Start with an asparagine. On this target, one asparagine side draws hydrogen bonds from three neighboring residues of the binder, and a good part of today's story plays out around it. The target is a putative endonuclease containing a URI domain, from Bacteroidota.

Target sequence: MFRPHYIYILRSQQDGTYYKGYTENYLRRLAEHNNGKSEFTSGKIPWELIYVEELPDIRSALIREKKLKKCKKEYFEWLVLQSSNVLNGNS

The asparagine is the target's N25. Next to it sit Y26, L27 and R28, leading into a helix that runs on through L30, A31 and N34. Around that helix lie the target's Y6, the strand residues W47 to L49, and a tail near L87 and G89. Our binder is a small helical protein of 91 residues.

Starting binder: MSKVERVRVKLKALKKLLKKVEKQVAGFERKAAKKDMPDIVERLDALHDDIARLKHEATDPNDKARIKSLMMQLIAVGQRYAQAAGAYQLQ

Structure prediction before any mutation:
């Protein structure tokens, strides 16, 4: 059965904080964050989805997520412009 | 019915469902109510999965482009909802 694997990045509209996560459905996950359902993100709603990257399997997605959690904001500013970003319409 | 025809039938149905959820989101933007949130989220969730699956199934390049465009439209609607839901939580 087909199951997509995504990593995603949110940016807080309150203060520009970045949140990085893994999901199989980034629109459901975005809605959950903005409904205040996550302790780590509820204090900084609303959140904007700025980056989505599809990976071939859960292992590569979790490795990618772990790497993203160690990156600085300047990397994300560059990353959102790349063709790997599903949101750019180039993938 | 051919595989190509089945994809096009599904694409037409998904376009109609996207229009319905877009209207729901527009209504929520005008007058947010907590009772409307679960149905909107469920529809966005289902559409994401159905469009992603259809993208995997399609083989014709023009159909792939149409499905990609539909996904981009869904993403825009999902972001509108997330923004409005966040605003509702803050009031």
């Amino acid at each position: 059965m087909f199951r997509p694997h995504y990593i995603y990045i949110l940016r807080s509209q309150q203060d520009g904080t970045y949140y990085k996560g893994y999901t199989e459905n980034y629109l459901r996950r975005l809605a959950e964050h903005n409904n205040g359902k996550s302790e780590f993100t509820s204090g900084k709603i609303p959140w904007e989805l700025i980056y989505v990257e599809e990976l071939p399997d859960i292992r590569s997605a979790l490795i990618r997520e772990k790497k993203l959690k160690k990156c600085k904001k300047e990397y994300f500013e560059w990353l959102v412009l790349q063709s790997s970003n599903v949101l750019n319409g180039n993938s | 019915m051919s595989k190509v025809e089945r994809v096009r039938v599904k694409l037409k149905a998904l376009k109609k469902l996207l229009k319905k959820v877009e209207k729901q989101v527009a209504g929520f933007e005008r007058k947010a109510a907590k009772k409307d949130m679960p149905d909107i989220v469920e529809r966005l969730d289902a559409l994401h999965d159905d469009i992603a699956r259809l993208k995997h199934e399609a083989t014709d390049p023009n159909d792939k482009a149409r499905i990609k465009s539909l996904m981009m439209q869904l993403i825009a609607v999902g972001q509108r909802y997330a923004q409005a839901a966040g605003a509702y939580q803050l009031q």

Its helices 2 and 3 make the interface. From helix 2, D45, H48 and D49 all hydrogen-bond to N25, and D45 also forms a salt bridge with R28. From helix 3, L74 covers L27, I75 rests on Y26 and L87, and Q79 reaches L49.

Nothing here was measured at the bench: the structures and the effects on binding are all computed predictions. Each mutant is compared with the working design, meaning the best so far.

## Q83I, on helix 3

The first change swaps the binder's Q83 for isoleucine. Q83 hydrogen-bonds to the target's Q13. The mutant is predicted to be neutral, so the working design keeps Q83. I83 loses the hydrogen bond and has only loose contact with the target's Q13, N34, P46 and W47. Probably the polar link and the greasy side chain are worth about the same here.

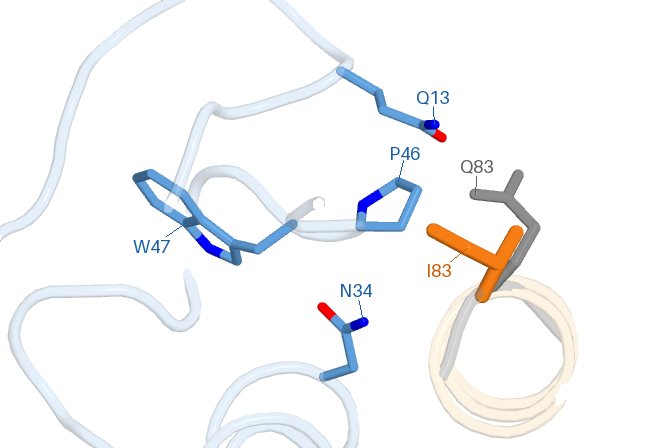
Close-up of Q83I, with the old glutamine in gray, the new isoleucine in orange and the target's Q13, N34, P46 and W47 in blue. In every panel, a dashed line is a polar contact in that particular model; some don't hold up in repeat predictions, and the text doesn't count them.

## G78D, on helix 3

Next, the binder's G78 becomes aspartate. The glycine lies close to the target's L27 and L30, with only light contact. This change is predicted to be severely damaging, and G78 stays. The binder moves to a different pose, where D78 touches the target's M1 and forms a salt bridge with its R3. A likely reason is that a larger, charged side chain doesn't suit a spot facing two leucines.

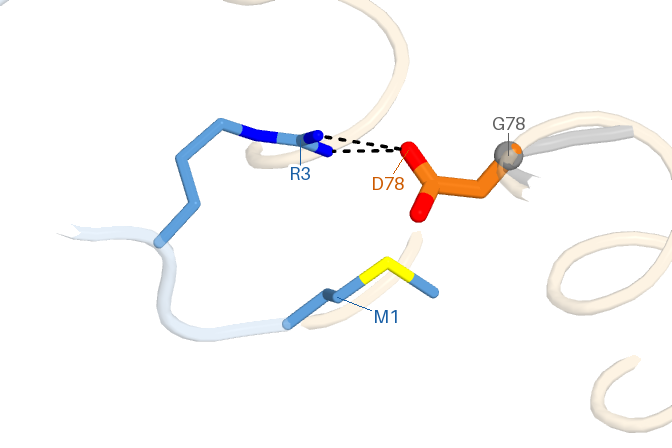
Close-up of G78D, with the earlier binder laid onto the new pose, and the target's M1 and R3.

## P38A, on helix 2

Now the binder's P38 is changed to alanine. P38 has no lasting contact with the target. The mutant is predicted to be beneficial, and A38 joins the working design. The new alanine doesn't touch the target either, so the interface can't explain the gain. Alanine generally suits a helix better than proline does, so the benefit may come from within the binder.

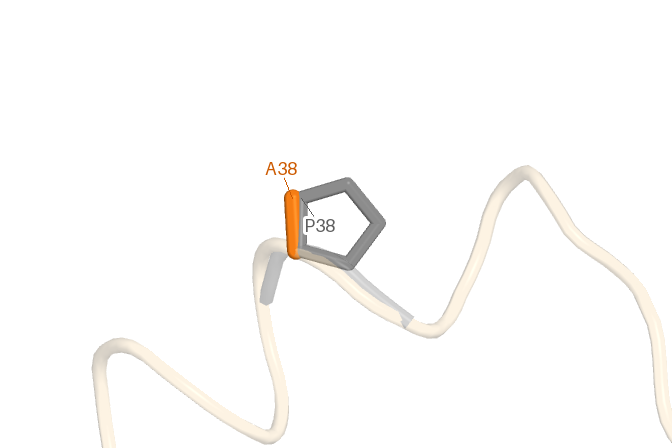
Close-up of P38A, where no target residue is near enough to appear.

## I51L, on helix 2

With A38 in place, the binder's I51 becomes leucine. I51 also makes no steady contact with the target. Again the change is predicted to be advantageous, and the working design now carries both A38 and L51. L51 itself stays clear of the target, though the binder's A85, over on helix 3, now rests against the target's N34. The two side chains are equally large and equally greasy, so the contacts leave the cause open.

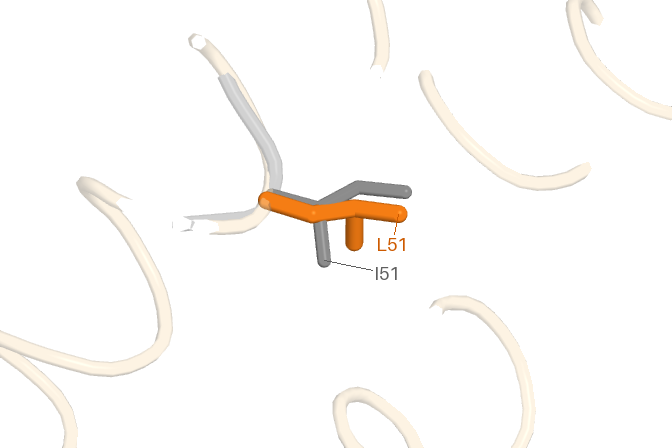
Close-up of I51L, where no target residue is near enough to appear.

## K68T, on helix 3

Here the binder's K68 becomes threonine. The lysine lies against the target's G89, and its side chain hydrogen-bonds to the G89 backbone. The prediction is deleterious, and K68 is kept. T68 only grazes G89, and elsewhere the binder's K55 loses its salt bridge with the target's E54, while A85 leaves N34. Small gains by Q79 on L30 and L90 on I45 don't make up for it. Threonine is probably too short to do the lysine's job.

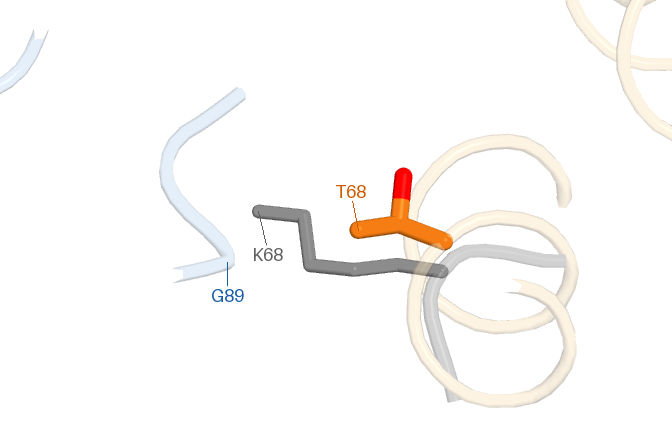
Close-up of K68T beside the target's G89.

## R53E, on helix 2

This one reverses a charge: the binder's R53 becomes glutamate. R53 has only slight contact with the target's F2. The mutant is predicted to be tolerated, with no real change, so R53 remains. E53 picks up a hydrogen bond from its side chain to the F2 backbone. That the new bond brings no visible gain suggests this edge of the interface carries little weight.

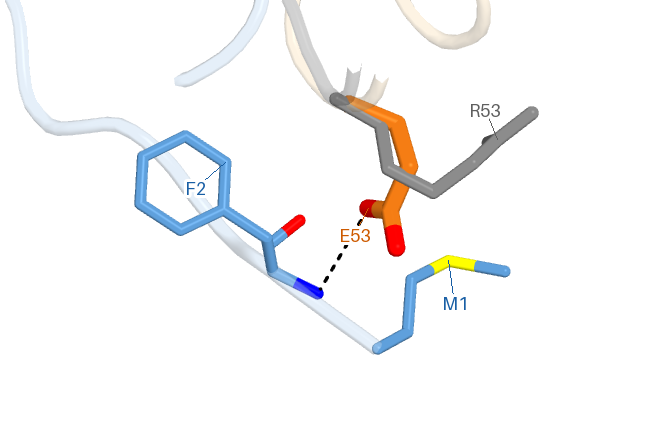
Close-up of R53E near the target's M1 and F2.

## L74R, on helix 3

We move to the middle of helix 3, where the binder's L74 is replaced by arginine. The leucine covers the target's L27. The change is predicted to be strongly deleterious, and L74 stays. R74 still lies against L27, but the damage shows next door: D45 loses its backbone hydrogen bond to N25, and H48 loses both its contact with Y6 and its hydrogen bond to N25. Most likely a longer, more polar side chain fits poorly over L27 and disturbs its neighbors.

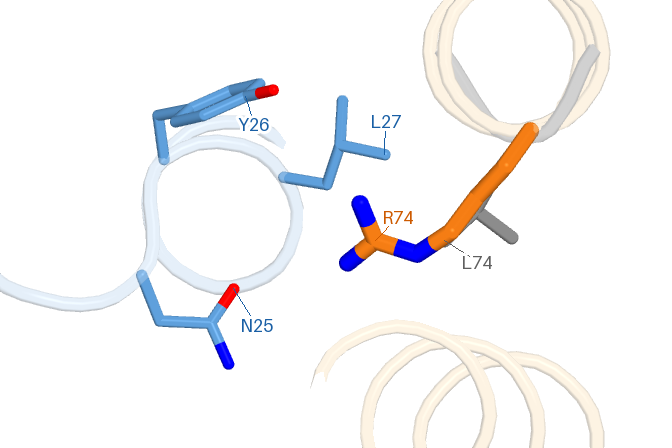
Close-up of L74R by the target's N25, Y26 and L27.

## D45S, on helix 2

Back to our asparagine. The binder's D45 becomes serine. The aspartate hydrogen-bonds to N25 through both backbone and side chain, and it pairs with R28 in a salt bridge. Even so, the mutant is predicted to be neutral, and D45 is retained. S45 keeps both hydrogen bonds to N25 and still touches R28; only the salt bridge goes, while H48 gains contact with L27. The salt bridge seems to add little beyond what the smaller polar residue can supply.

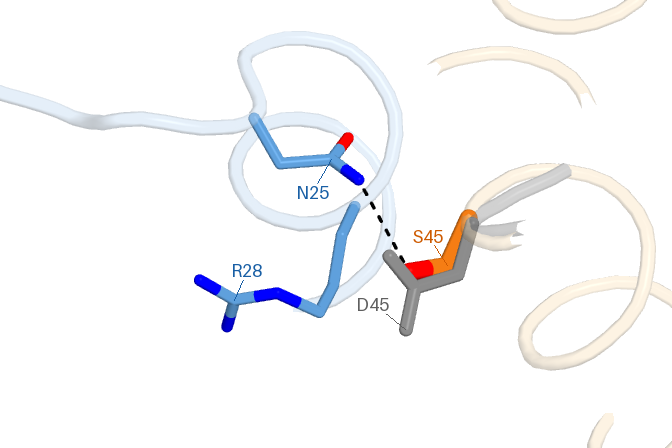
Close-up of D45S with the target's N25 and R28.

## Q79H, on helix 3

The binder's Q79 is next, changed to histidine. Q79 rests on the target's L49, and its side chain hydrogen-bonds to the L49 backbone. The prediction is damaging, so Q79 stays. Yet H79 shows the very same contacts, hydrogen bond included. The contact picture doesn't explain the loss.

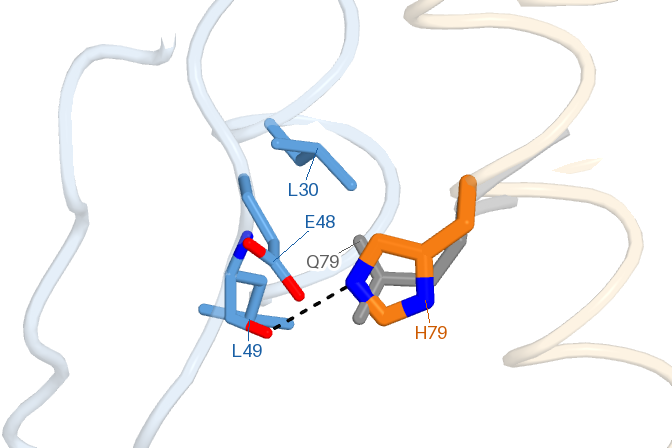
Close-up of Q79H against the target's L30, E48 and L49.

## A82L, on helix 3

Now a small residue grows: the binder's A82 becomes leucine. The alanine sits against the target's L30 and N34. This mutant is predicted to be highly deleterious, and A82 is kept. L82 still meets L30 and N34, but the binder's Y81 gives up its contact with A31 and its hydrogen bond to N35, and A85 loses N34. The extra bulk probably pushes the neighbors away.

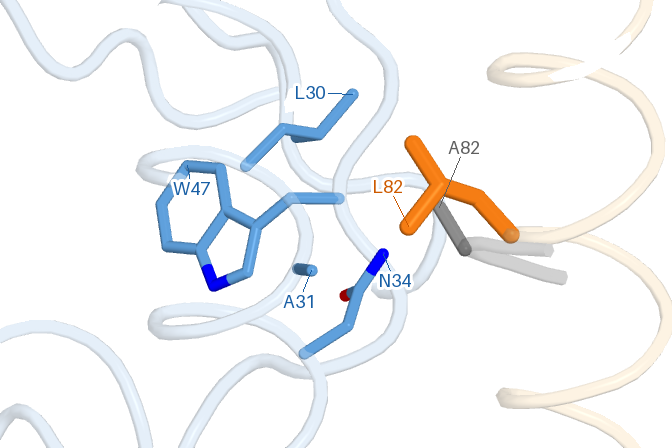
Close-up of A82L facing the target's L30, A31, N34 and W47.

## G86L, on helix 3

One turn further on, the binder's G86 also becomes leucine. The glycine lies lightly against the target's N34, I45 and P46. The change is predicted to be severely damaging; G86 stays. L86 does gain firm contact with I45 and P46, and H48 reaches L27. But A82 loses L30, A85 loses N34, and the side chain of Q89 shifts its hydrogen bond from the N35 backbone to that of N34. More greasy contact at one point may cost the close fit around it.

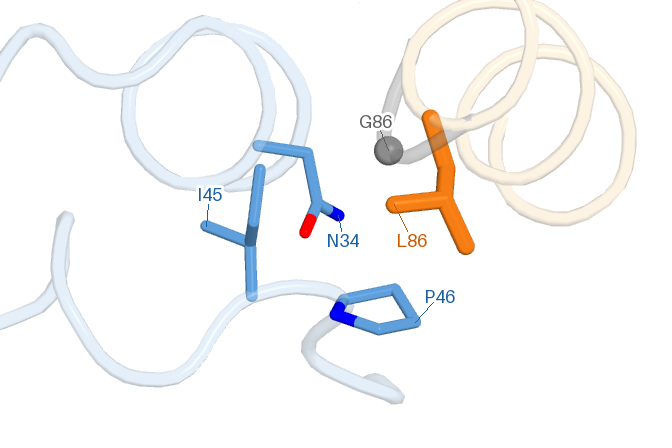
Close-up of G86L by the target's N34, I45 and P46.

## H48E, on helix 2

The binder's H48 becomes glutamate. The histidine touches the target's Y6, N25 and Y26, and hydrogen-bonds to N25. The mutant is predicted to be tolerated, on a par with the working design, which keeps H48. E48 leaves Y6 but touches N25, Y26 and L27, and its side chain hydrogen-bonds to the backbones of Y26 and L27. It seems to replace one set of contacts with another of similar value.

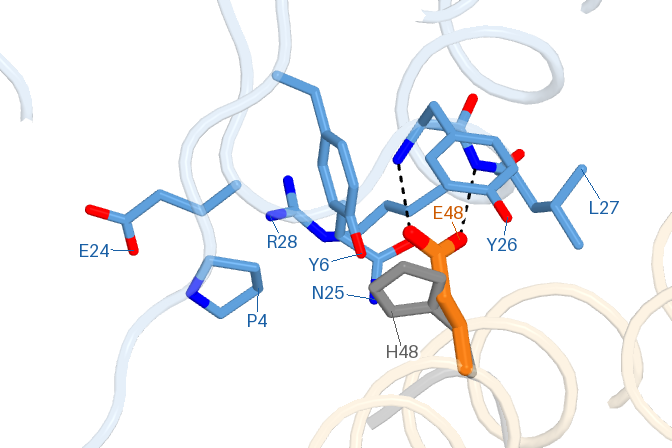
Close-up of H48E among the target's P4, Y6, E24, N25, Y26, L27 and R28.

## L74Y, on helix 3

We return to the binder's L74, this time with tyrosine. As before, the leucine covers L27. The prediction is strongly damaging, and the leucine remains. Y74 still meets L27, and there are gains: H48 bonds to the E24 backbone, A82's backbone to N34, and L90 touches I45. But D45 and H48 lose the same contacts with N25 and Y6 that they lost with arginine. An uncharged ring fares no better, so charge alone can't be the problem; size is the likelier one.

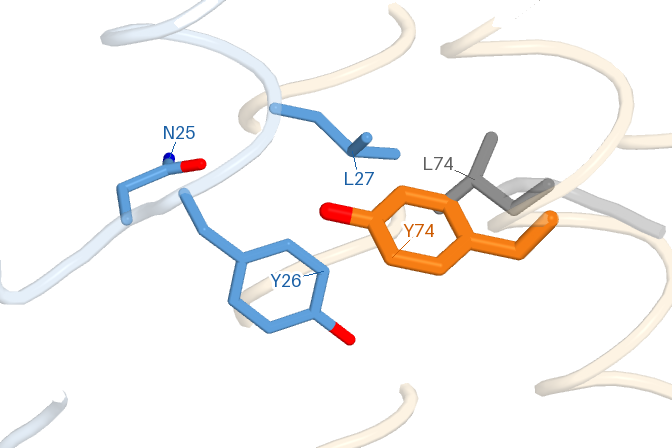
Close-up of L74Y by the target's N25, Y26 and L27.

## L90K, at the end of helix 3

Here the binder's L90 becomes lysine. L90 has loose contact with the target's I45 and P46. The mutant is predicted to be neutral, and L90 stays. K90 is just as loosely placed, now also near Q14. Q89 loses contact with I45, while H48 gains L27. With so little contact before or after, the small effect makes sense.

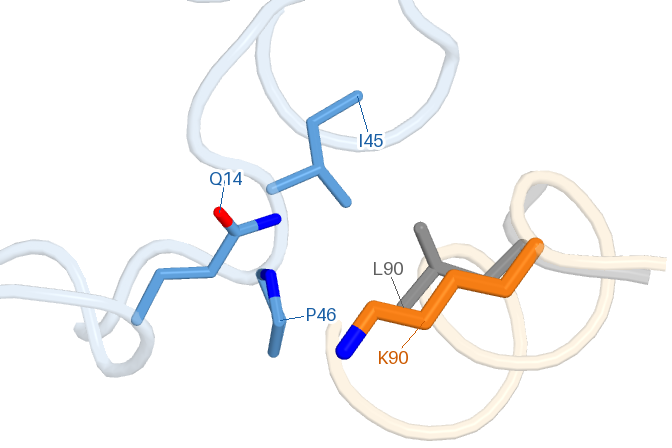
Close-up of L90K near the target's Q14, I45 and P46.

## A52I, on helix 2

The binder's A52 grows into isoleucine. The alanine only brushes the target's F2, P4 and Y6. Predicted effect: tolerated, with A52 kept. I52 settles firmly on F2 and P4, but D45's backbone and D49 both lose their hydrogen bonds to N25, and H48 loses Y6. The new greasy contact probably offsets those losses.

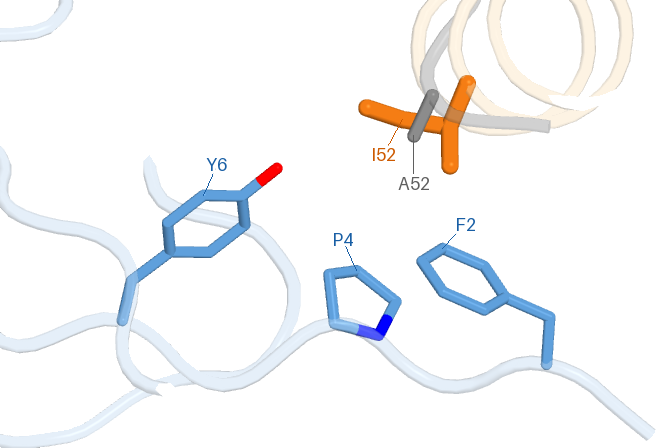
Close-up of A52I by the target's F2, P4 and Y6.

## M1Q, at the start of the chain

The binder's own M1 becomes glutamine. It has no steady contact with the target. The change is predicted to be neutral, and M1 remains. Q1 makes no steady contact either, which fits.

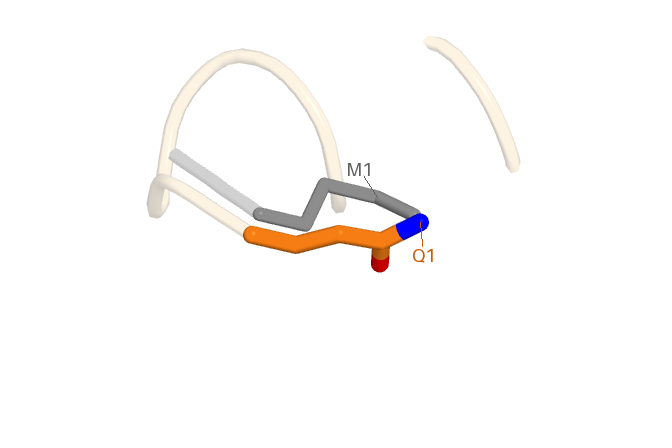
Close-up of M1Q, where no target residue is near enough to appear.

## H48F, on helix 2

Position 48 again, now with phenylalanine in place of the histidine that touches Y6, N25 and Y26 and bonds to N25. The mutant is predicted to be neutral, and H48 stays. F48 keeps all three neighbors and adds L27, which I75 now touches too. In exchange, every hydrogen bond to N25 from H48, D49 and D45's backbone disappears. Broad aromatic contact may make up for the lost polar links.

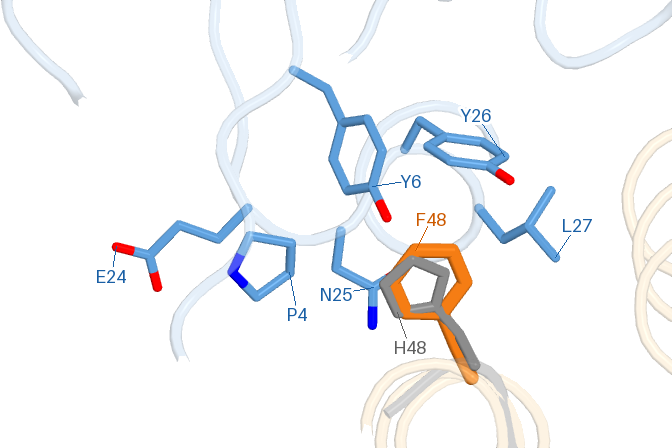
Close-up of H48F among the target's P4, Y6, E24, N25, Y26 and L27.

## R53M, on helix 2

The binder's R53, lightly touching F2, becomes methionine. This is predicted to be tolerated, and R53 is kept. M53 lies more firmly on F2, without a visible benefit. As with glutamate, better contact with F2 seems to count for little.

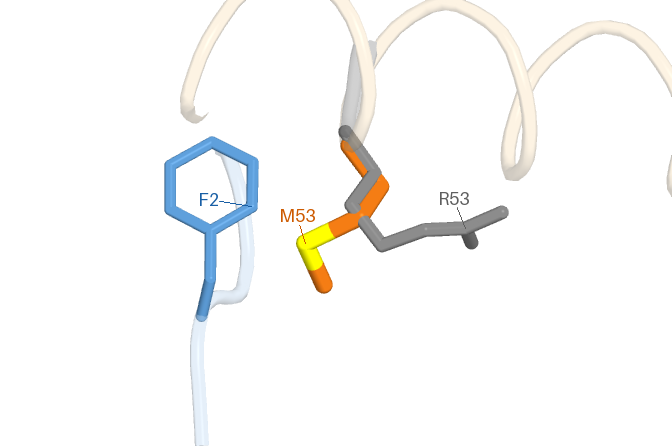
Close-up of R53M by the target's F2.

## H48N, on helix 2

Finally, H48 becomes asparagine, giving up the same contacts with Y6, N25 and Y26 as its starting point. The mutant is predicted to be deleterious, and H48 stays. N48 only skims N25, and D49 and D45's backbone lose their bonds to N25. Phenylalanine lost those bonds too without harm, so the likelier reason is that asparagine is too small to cover Y26.

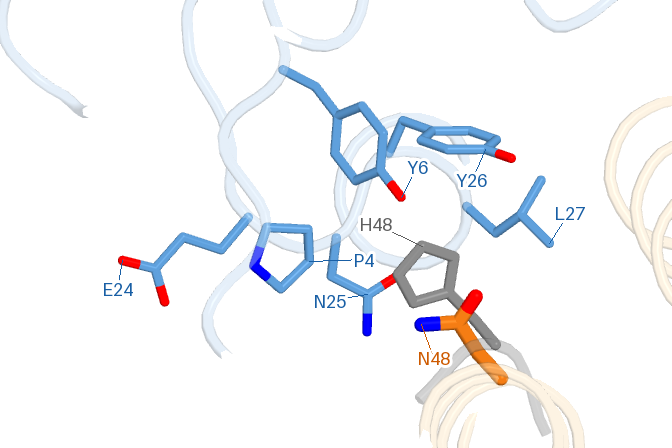
Close-up of H48N among the target's P4, Y6, E24, N25, Y26 and L27.

## Where we end up

The overall best is the starting binder with P38A/I51L, predicted to be far better than the start.

Final binder: MSKVERVRVKLKALKKLLKKVEKQVAGFERKAAKKDMADIVERLDALHDDLARLKHEATDPNDKARIKSLMMQLIAVGQRYAQAAGAYQLQ

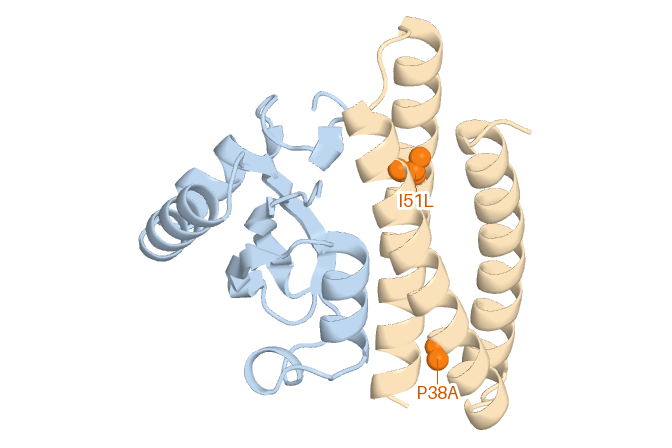
The whole final complex, with the target in pale blue, the binder in pale orange and the changed side chains at 38 and 51 as orange spheres.

## What this target wants from a binder

The predictions favor a close-fitting helix 3. At 74, over the target's L27, they favor leucine; arginine and tyrosine both do great harm. At 82 and 86, they favor alanine and glycine, and leucine is too much at either. Glycine is also favored at 78, though with only aspartate tried, size and charge can't be separated. Lysine at 68, reaching G89, and glutamine at 79, on L49, are each preferred to the single alternative tried.

On helix 2, position 48 wants a side chain large enough to cover Y26: histidine, glutamate and phenylalanine all serve, asparagine doesn't. At 45, a small polar residue that bonds to N25 is enough, with or without the salt bridge to R28. Positions 52, 53, 83 and 90 look forgiving, so they are poor places to expect large gains.

The helpful changes, at 38 and 51, don't touch the target at all. The predictions therefore favor looking beyond the interface, to the binder's own helices, while leaving the tight center of helix 3 alone. Other contacts, such as D49 with N25, I75 with Y26 and Y81 with N35, were never changed directly, so their worth remains open.